How can a small binder hold a surface that mixes acidic side chains, which are costly to strip of water, with hydrophobic patches and a strand offering backbone hydrogen bonds? That was the problem posed by this site on putative prefoldin subunit 6 from leotiomyceta, and the binder was a nanobody. All structures and binding outcomes here came from computed predictions of the interface, and none was measured.

The target sequence, possibly one domain of the protein, was: MEKTQQINNLSEDYQTIQRDLQSTIQSRQQLESQLQENKEIQREFANLANDANIYKMVGPVLLKQEKSEAVVAVDARVEFINNEIKKVEDKIKELSSKSEAIRVQIPA

The starting nanobody was: QVQLQESGGGLVQAGGSLRLSCAASGSVISIATMTWYRQAPGKQREWVATMTSDGDEYYASSVEGRFTLSRDNAKNTVYLQMNSLKPEDTAVYYCNLFRRGISYWGQGTQVTVSS

Here is the predicted structure of the unmutated complex.
């Protein structure tokens, strides 16, 4: 009875960590897609003339941005996304280690 | 392998309106960057407008206030509503889909604005 309940508890913990791992991996994939998207926007803005203006829709309003402002904003977003990817990769490593530690405790 | 098909081009008088469509094969519009470009004969391709996967919209100053992006994810289609058209808007309009480092291009649709 007690041994069976311990095995069931370990199996439940393993499944929970596996779900968290899958969710975290999906988050990394979404961040990578956002990173590539913002890098493409960087390339497009870099191709504009130095005195070009860009209009961004914010709610119902078109906001004028000079090229220099737009480049600074997208550069900052790329840096932010890169940092978020690093955090998520660390979380994946942590969850993978926890999953393996539990898995080896479950009888084959 | 995404294929894009533009439609909705044609001949219109100055001050008129047209709505261009860009239909994609597969359900990728909501997860991609969608961009319209245009190219007039003998000129370089010009960036017109971009919609990101998150729905942010950017417009070139030449079309600001006259052109509007929208999308219908169920139809996997992005639209460019073009109002107050000018002869200077005459060009072949191209749709571009960018995802994960890969660009896909349509064949283009001709827009001609007569004075």
């Amino acid at each position: 009875m007690e041994k069976t309940q311990q095995i069931n508890n370990l199996s439940e913990d393993y499944q929970t960590i596996q779900r968290d791992l899958q969710s975290t991996i999906q988050s990394r994939q979404q961040l990578e897609s956002q990173l590539q998207e913002n890098k493409e926007i960087q390339r497009e803005f870099a191709n504009l003339a130095n005195d070009a203006n860009i209009y961004k829709m914010v709610g119902p309003v078109l906001l004028k941005q000079e090229k220099s402002e737009a480049v600074v904003a997208v550069d900052a977003r790329v840096e932010f996304i890169n940092n978020e990817i690093k955090k998520v990769e660390d979380k994946i490593k942590e969850l993978s280690s926890k999953s393996e530690a539990i898995r080896v405790q479950i009888p084959a | 392998q995404v294929q894009l098909q533009e439609s909705g081009g044609g001949l219109v008088q100055a001050g008129g309106s047209l709505r261009l469509s860009c239909a994609a094969s597969g359900s990728v519009i909501s997860i991609a960057t969608m961009t319209w470009y245009r190219q007039a004969p003998g000129k370089q391709r010009e960036w017109v407008a971009t919609m990101t996967s998150d729905g942010d919209e950017y417009y070139a100053s030449s079309v600001e206030g006259r052109f509007t992006l929208s999308r219908d994810n169920a139809k996997n289609t992005v639209y460019l509503q073009m109002n107050s058209l000018k002869p200077e808007d005459t060009a072949v309009y191209y749709c571009n889909l960018f995802r994960r480092g890969i660009s896909y291009w349509g064949q283009g649709t001709q827009v001609t604005v007569s004075s």

Residues are numbered sequentially along each chain, without an antibody numbering scheme. In the starting model, the nanobody's CDR1 and CDR3 loops met a target helix carrying Glu37 and Glu40, while CDR2 reached from that helix to the target strand around Tyr55 and Met57. In the framework, the nanobody's Tyr37 hydrogen-bonded to the target's Glu44, and its Trp47 rested against Glu44, Leu48 and Ile54. Each variant was made from the best design so far, and its mutations were kept only if it did better.

Modeling suggested that, upon Y58D+F98P, the binder lost much of its affinity. Tyr58 in CDR2 had lain against the target's Phe45, Ile54 and Lys56, and Phe98 in CDR3 against its Gln36 and Glu40. The variant could not be placed reliably, so its contacts were unknown. Removing both rings probably cost buried surface, and proline may also have strained the loop.

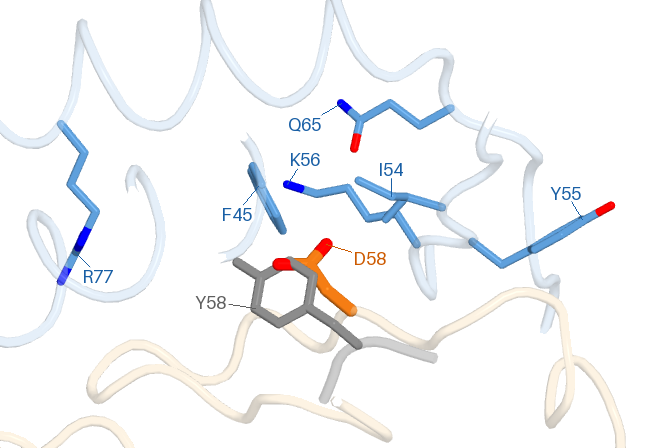
Y58D near the target's Phe45, Ile54 and Lys56, with the old side chain in gray, the new one in orange and target residues in blue. The close-ups each come from a single predicted structure, whose polar contacts are dashed; the discussion ignores those that don't recur across predictions.

As a result of T33L+R100F, predicted affinity rose greatly. Thr33 in CDR1 had hydrogen-bonded to the target's Glu37; leucine gave up that bond but spread across Glu37, Glu40 and Ile41. In CDR3, Phe100 rested on the target's Ser33, to which arginine had hydrogen-bonded. The binder's Phe98 also gained contact with Glu37, while its Thr52 drew away. Glutamate has methylene groups beneath its charge, so even an acidic helix can offer nonpolar surface, which plausibly explained the gain. Both mutations were carried forward.

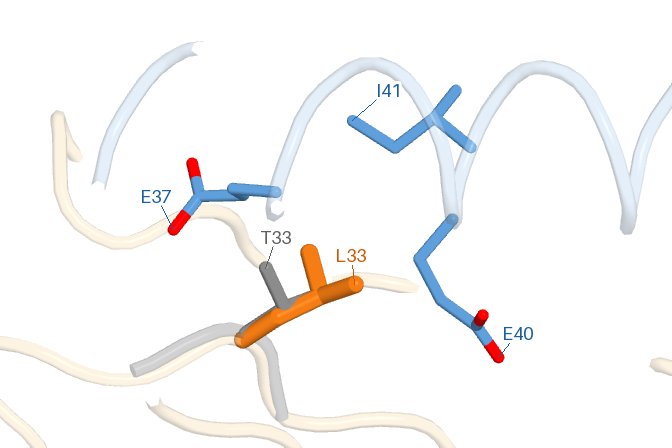
T33L beside the target's Glu37, Glu40 and Ile41.

For S53L+Y59F, relative to this new best design, predicted binding deteriorated sharply. In CDR2, Ser53 had hydrogen-bonded to the target's Glu37 through both side chain and backbone, and Tyr59 had paired its backbone with the target's Tyr55 while leaning on Leu62. No dependable complex emerged. Leucine cannot replace serine's hydroxyl, which seemed the likelier cost, though tyrosine's hydroxyl was lost too.

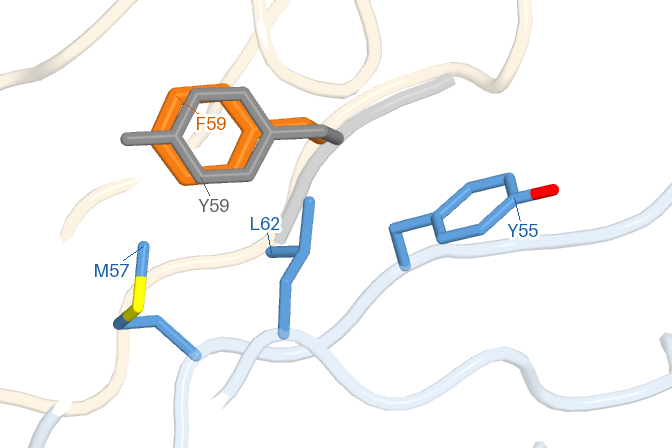
Y59F beside the target's Tyr55, Met57 and Leu62.

Modeling indicated a large loss of affinity upon S53T+E57D. Thr53 kept the hydrogen bonds to the target's Glu37 and added nonpolar contact. Asp57 in CDR2 kept glutamate's backbone bond to the target's Met57 but no longer nestled against that residue, while the binder's Asp56 gained contact with the target's Lys56. The shorter side chain may have mattered, but these modest changes hardly explained so large a loss.

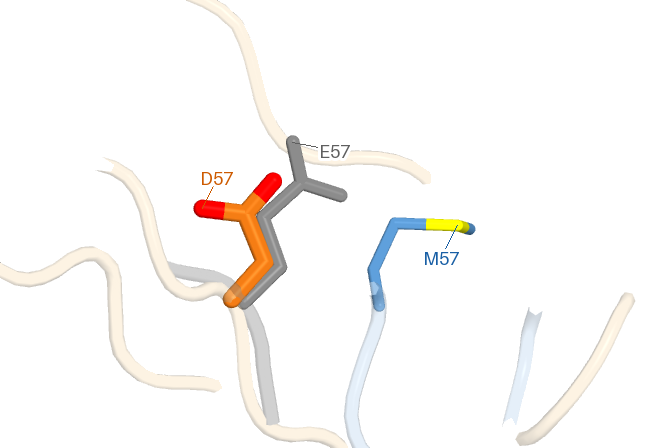
E57D beside the target's Met57.

With Y59D+S103I, expected affinity fell steeply, and the binder's position became uncertain. Aspartate replaced the ring that had covered the target's Leu62 with a charge, a poor match for a hydrophobic neighbor. Ser103 in CDR3 had only grazed the target's Glu40, and the effect of isoleucine there could not be separated.

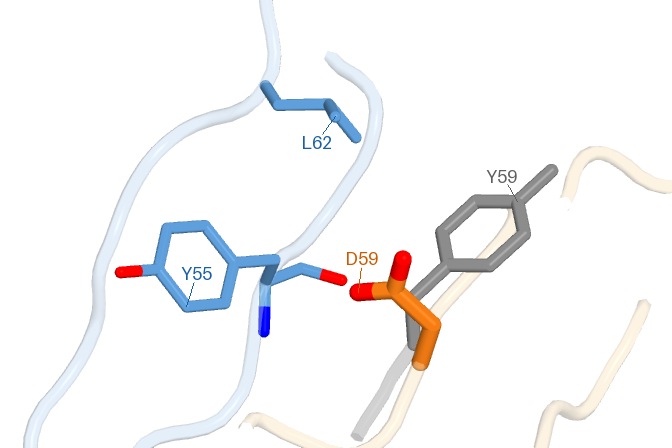
Y59D near the target's Tyr55 and Leu62, with the variant overlaid on the earlier design's pose.

For L33V+F100A, computed binding was far weaker, with no trustworthy arrangement of the chains. Both side chains stayed nonpolar but shrank. Valine presumably could not span the target's Glu37, Glu40 and Ile41 as leucine had, and alanine offered little to cover its Ser33. Hydrophobic character alone was apparently insufficient.

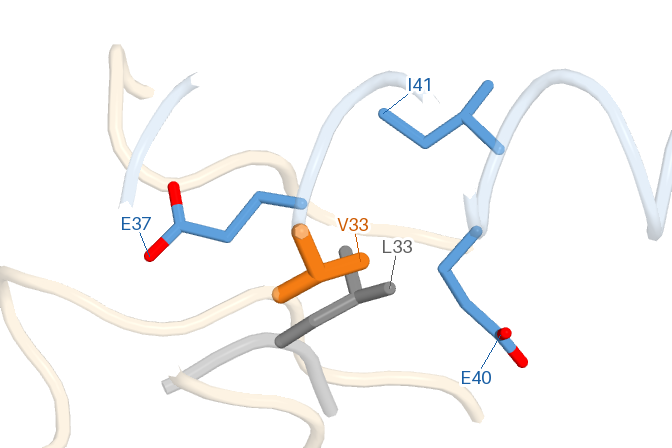
L33V beside the target's Glu37, Glu40 and Ile41.

Modeling suggested that F98S+G101T cost the binder much of its affinity. Phe98 had covered the target's Gln36, Glu37 and Glu40, whereas serine merely brushed Glu40. Nearby in CDR3, Thr101 gained a backbone hydrogen bond to Glu40, where glycine had only skimmed Gln36. The new bond apparently could not repay the loss of the ring, or of glycine's flexibility.

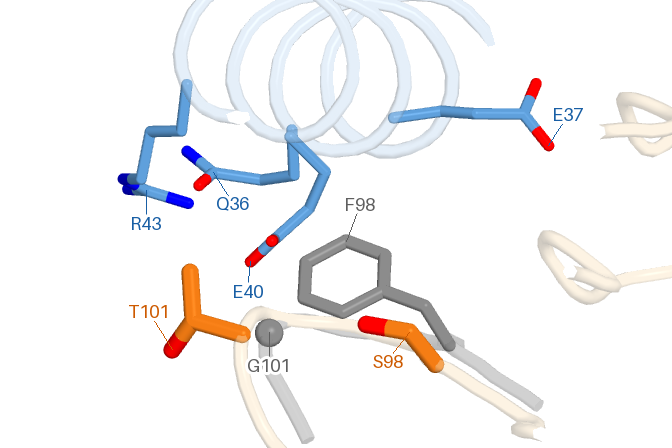
F98S+G101T near the target's Gln36, Glu37 and Glu40.

As a result of S53N+Y58V, predicted affinity dropped heavily, and no reliable complex was found. Asparagine can donate hydrogen bonds, but may have been too long to meet the target's Glu37 as serine did. Valine lacked both the ring that had lain against the target's Phe45, Ile54 and Lys56 and the hydroxyl that, in the best design so far, bonded to its Arg77.

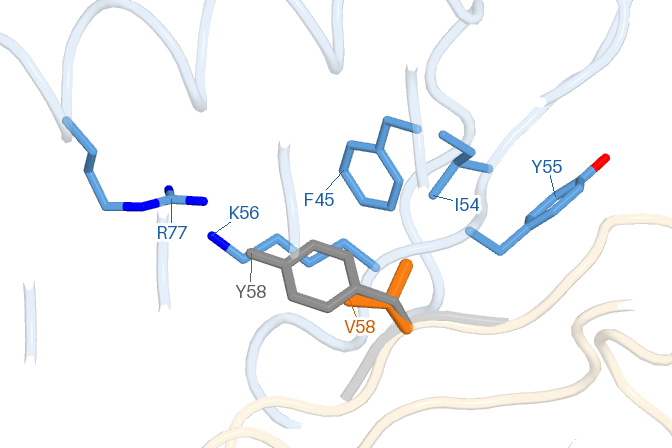
Y58V near the target's Phe45, Ile54, Lys56 and Arg77, with the variant overlaid on the earlier design's pose.

For L33I+Y58A, predicted binding was much poorer, and the model did not settle on a placement. Alanine would have left most of Tyr58's space beside the target's Phe45 and Ile54 empty. Isoleucine matches leucine in size but branches nearer the backbone; whether that suited the target helix could not be judged alongside so drastic a second mutation.

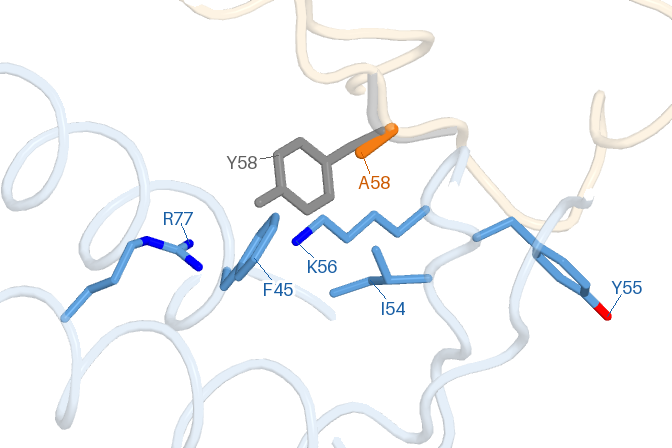
Y58A near the target's Phe45, Ile54, Lys56 and Arg77, with the variant overlaid on the earlier design's pose.

Modeling suggested that, upon F100R+S103D, the binder lost affinity. The restored arginine made only glancing contact with the target's Gln29, Ser33 and Gln36, where phenylalanine had sat firmly on Ser33. Asp103 brought a negative charge close to the target's Glu40. Looser packing and charge repulsion could each have contributed.

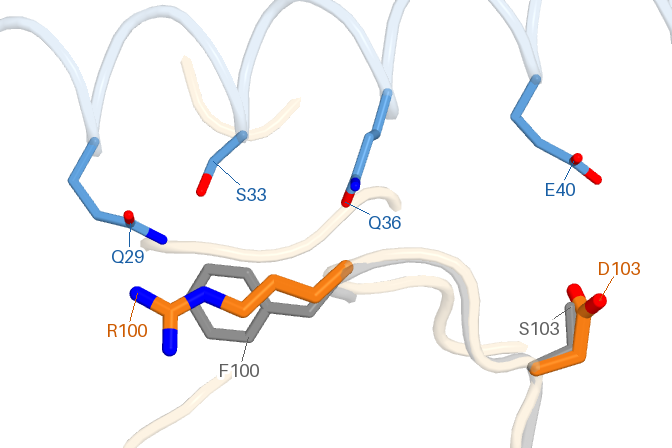
F100R+S103D near the target's Gln29, Ser33, Gln36 and Glu40.

Following L33F+E57K, expected affinity fell markedly. Phe33 touched the same target residues as leucine, and Lys57 preserved the contacts with the target's Met57. The binder's Asp56 even gained a salt bridge to the target's Lys56, and its Tyr59 reached Met57. However, the binder's Ser53 lost its backbone hydrogen bond to the target's Glu37. The bulkier ring may have displaced it, although the charge reversal could also have been responsible.

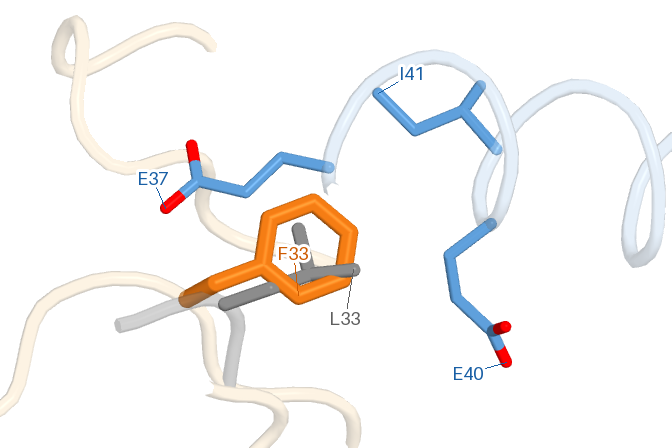
L33F beside the target's Glu37, Glu40 and Ile41.

For E57K+Y59R, computed binding deteriorated severely, leaving the complex undefined. Both positions had paired with the target strand through their backbones, but their side chains had also covered the target's Met57 and Leu62. Losing the ring and adding positive charge near the target's Lys56 were both plausible costs.

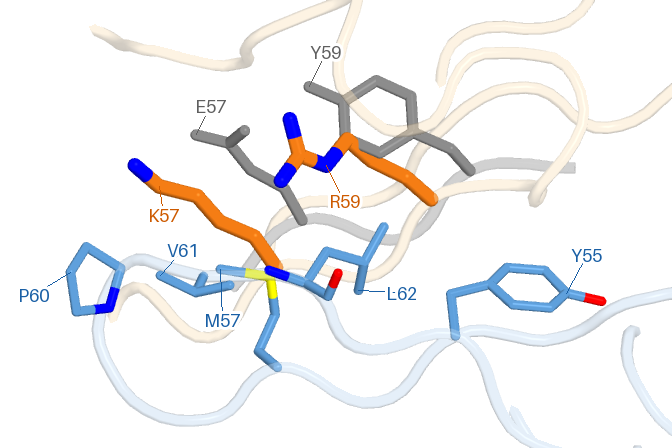
E57K+Y59R near the target's Tyr55, Met57 and Leu62.

Modeling pointed to a large loss of affinity upon T52N+D54R, both in CDR2. Thr52 had lightly touched the target's Glu37 and Ile41, and asparagine kept only the faint contact with Glu37. Asp54 had had no steady partner, but arginine there approached the target's Arg77, suggesting repulsion. A site that is acidic overall can still be positive locally.

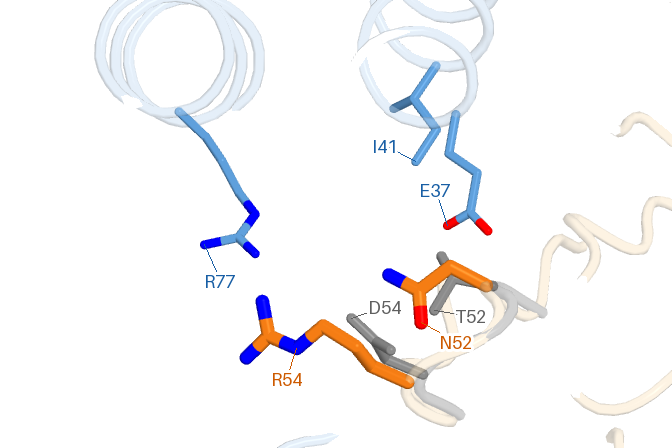
T52N+D54R near the target's Glu37, Ile41 and Arg77.

As a result of L33V+S53T, predicted affinity declined sharply, and no credible pose remained. Both new side chains branch next to the backbone, at positions that had met the target's Glu37. Valine shortened the reach along the helix, while threonine added a methyl group beside the hydrogen-bonding hydroxyl. Each had already appeared in a much weaker variant, but neither had been tested alone.

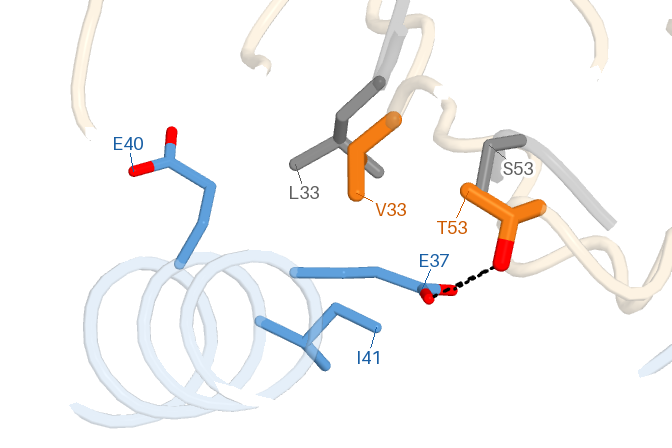
L33V+S53T near the target's Glu37, Glu40 and Ile41.

For A32S+D54Y, relative to the best design so far, predicted binding improved. Ser32 in CDR1 just skimmed the target's Glu37, as alanine had. Tyr54, unlike aspartate, lay against the target's Gln34 and hydrogen-bonded to its Asn38. The binder's Asp56 gained a salt bridge to the target's Lys56, and Phe100 reached the target's Glu32, while Phe98 lost contact with Glu37. Tyrosine's combination of ring and hydroxyl seemed the likelier source of the gain, though it was not isolated. Both mutations were carried forward.

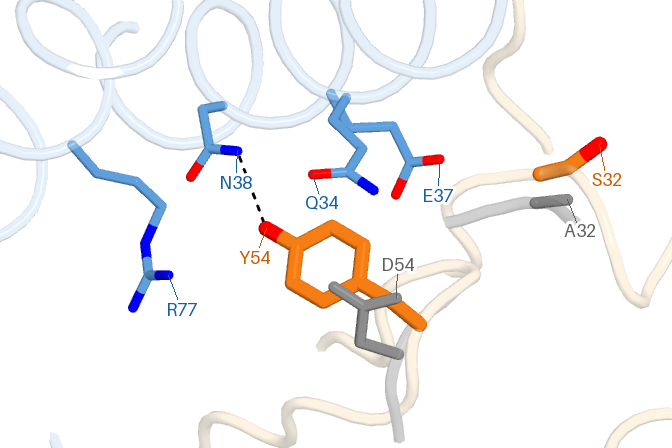
A32S+D54Y near the target's Gln34, Glu37, Asn38 and Arg77.

Modeling suggested that, upon Y54F+D56G, this new best design lost affinity. Phe54 lost the contacts with the target's Gln34 and Asn38 and only brushed Glu37. Glycine gave up the salt bridges from the binder's Asp56 to the target's Lys56 and Arg77, and Phe100 slipped off the target's Glu32. The hydroxyl may have positioned the ring, but the missing salt bridges could equally have explained the decline.

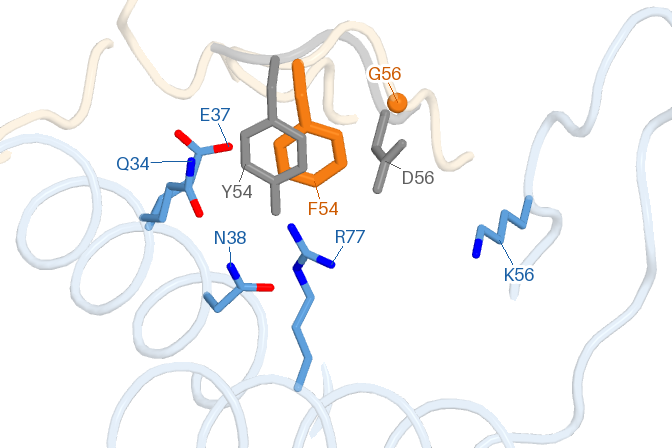
Y54F+D56G near the target's Gln34, Asn38, Lys56 and Arg77.

With L33T+Y54N, expected affinity fell greatly, and the binder could not be located with confidence. Returning to threonine presumably sacrificed leucine's reach to the target's Glu40 and Ile41. Asparagine kept a polar group at position 54 but was probably too short to cover the target's Gln34 and bond to Asn38.

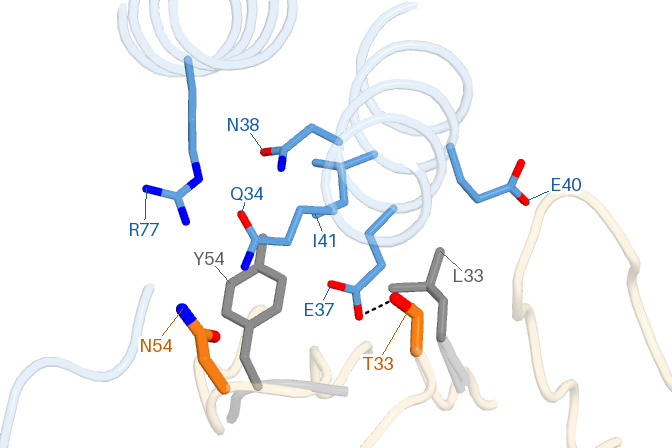
L33T+Y54N near the target's Gln34, Glu37, Asn38, Glu40 and Ile41.

For S53D+Y54L, computed binding was far poorer, and the pose was unresolved. Aspartate would have placed a carboxylate against the target's Glu37, where serine had been a hydrogen-bond donor. Leucine retained some bulk at position 54 but had no group able to bond to the target's Asn38.

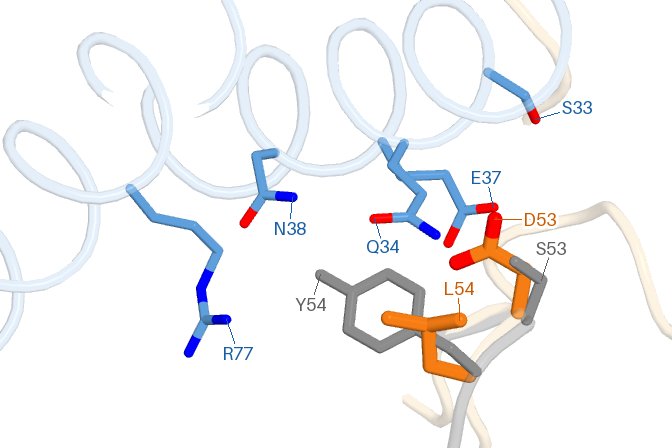
S53D+Y54L near the target's Gln34, Glu37 and Asn38, with the variant overlaid on the earlier design's pose.

Modeling indicated that L33T+Y54D weakened binding greatly, again without a dependable complex. Both mutations restored starting residues, presumably surrendering leucine's coverage of the target helix and tyrosine's contacts with the target's Gln34 and Asn38. Ser32 and Phe100 remained in the binder but seemed unable to compensate.

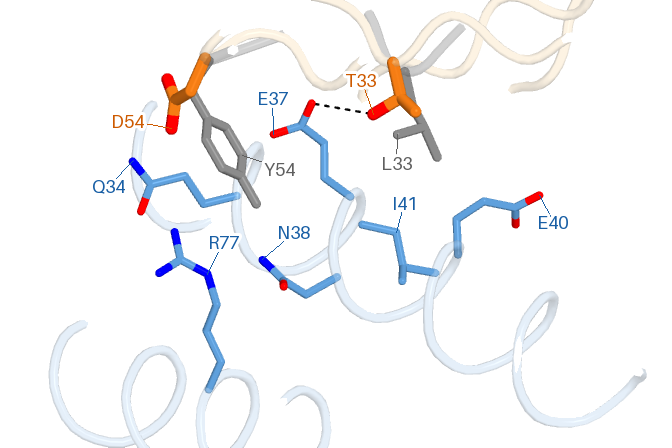
L33T+Y54D near the target's Gln34, Glu37, Asn38, Glu40 and Ile41.

The best design overall carried A32S+T33L+D54Y+R100F. It was predicted to bind far better than the starting nanobody, through a confidently modeled interface.

Its sequence was: QVQLQESGGGLVQAGGSLRLSCAASGSVISISLMTWYRQAPGKQREWVATMTSYGDEYYASSVEGRFTLSRDNAKNTVYLQMNSLKPEDTAVYYCNLFRFGISYWGQGTQVTVSS

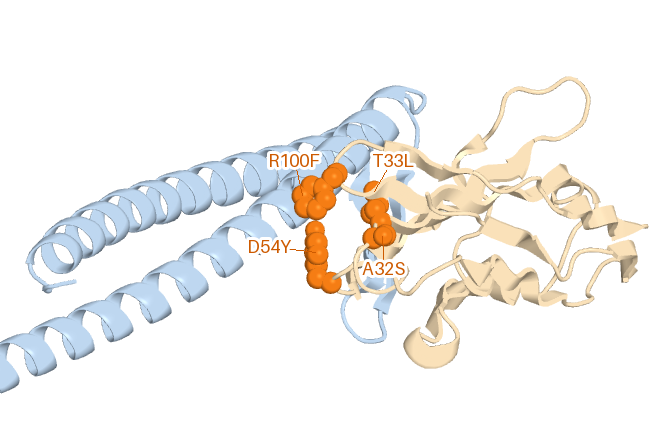
The final complex, with the target in pale blue, the binder in pale orange and side chains that differ from the start as orange spheres.

Because mutations always came in pairs, the preferences at single positions remained inferences. Along the target helix, the predictions favored nonpolar coverage by side chains of suitable size: leucine at binder position 33 over the target's Glu37, Glu40 and Ile41, phenylalanine at 98 over Gln36 and Glu40, and phenylalanine at 100 over Glu32 and Ser33. They also favored well-placed hydroxyls, with a small serine at binder position 53 for the target's Glu37 and tyrosine at 54 for Gln34 and Asn38.

Toward the target strand, they favored aspartate at binder position 56 for the target's Lys56 and Arg77, glutamate at 57 against Met57, and tyrosines at 58 and 59 against Phe45, Ile54 and Leu62, with the backbone pairing intact. The framework's Tyr37 and Trp47 held their contacts around the target's Glu44 but were never varied. The predictions argued against shrinking the aromatic side chains, making binder position 33 smaller or bulkier, enlarging Ser53, and placing acids beside the target's Glu37 or Glu40 or a positive charge beside its Arg77.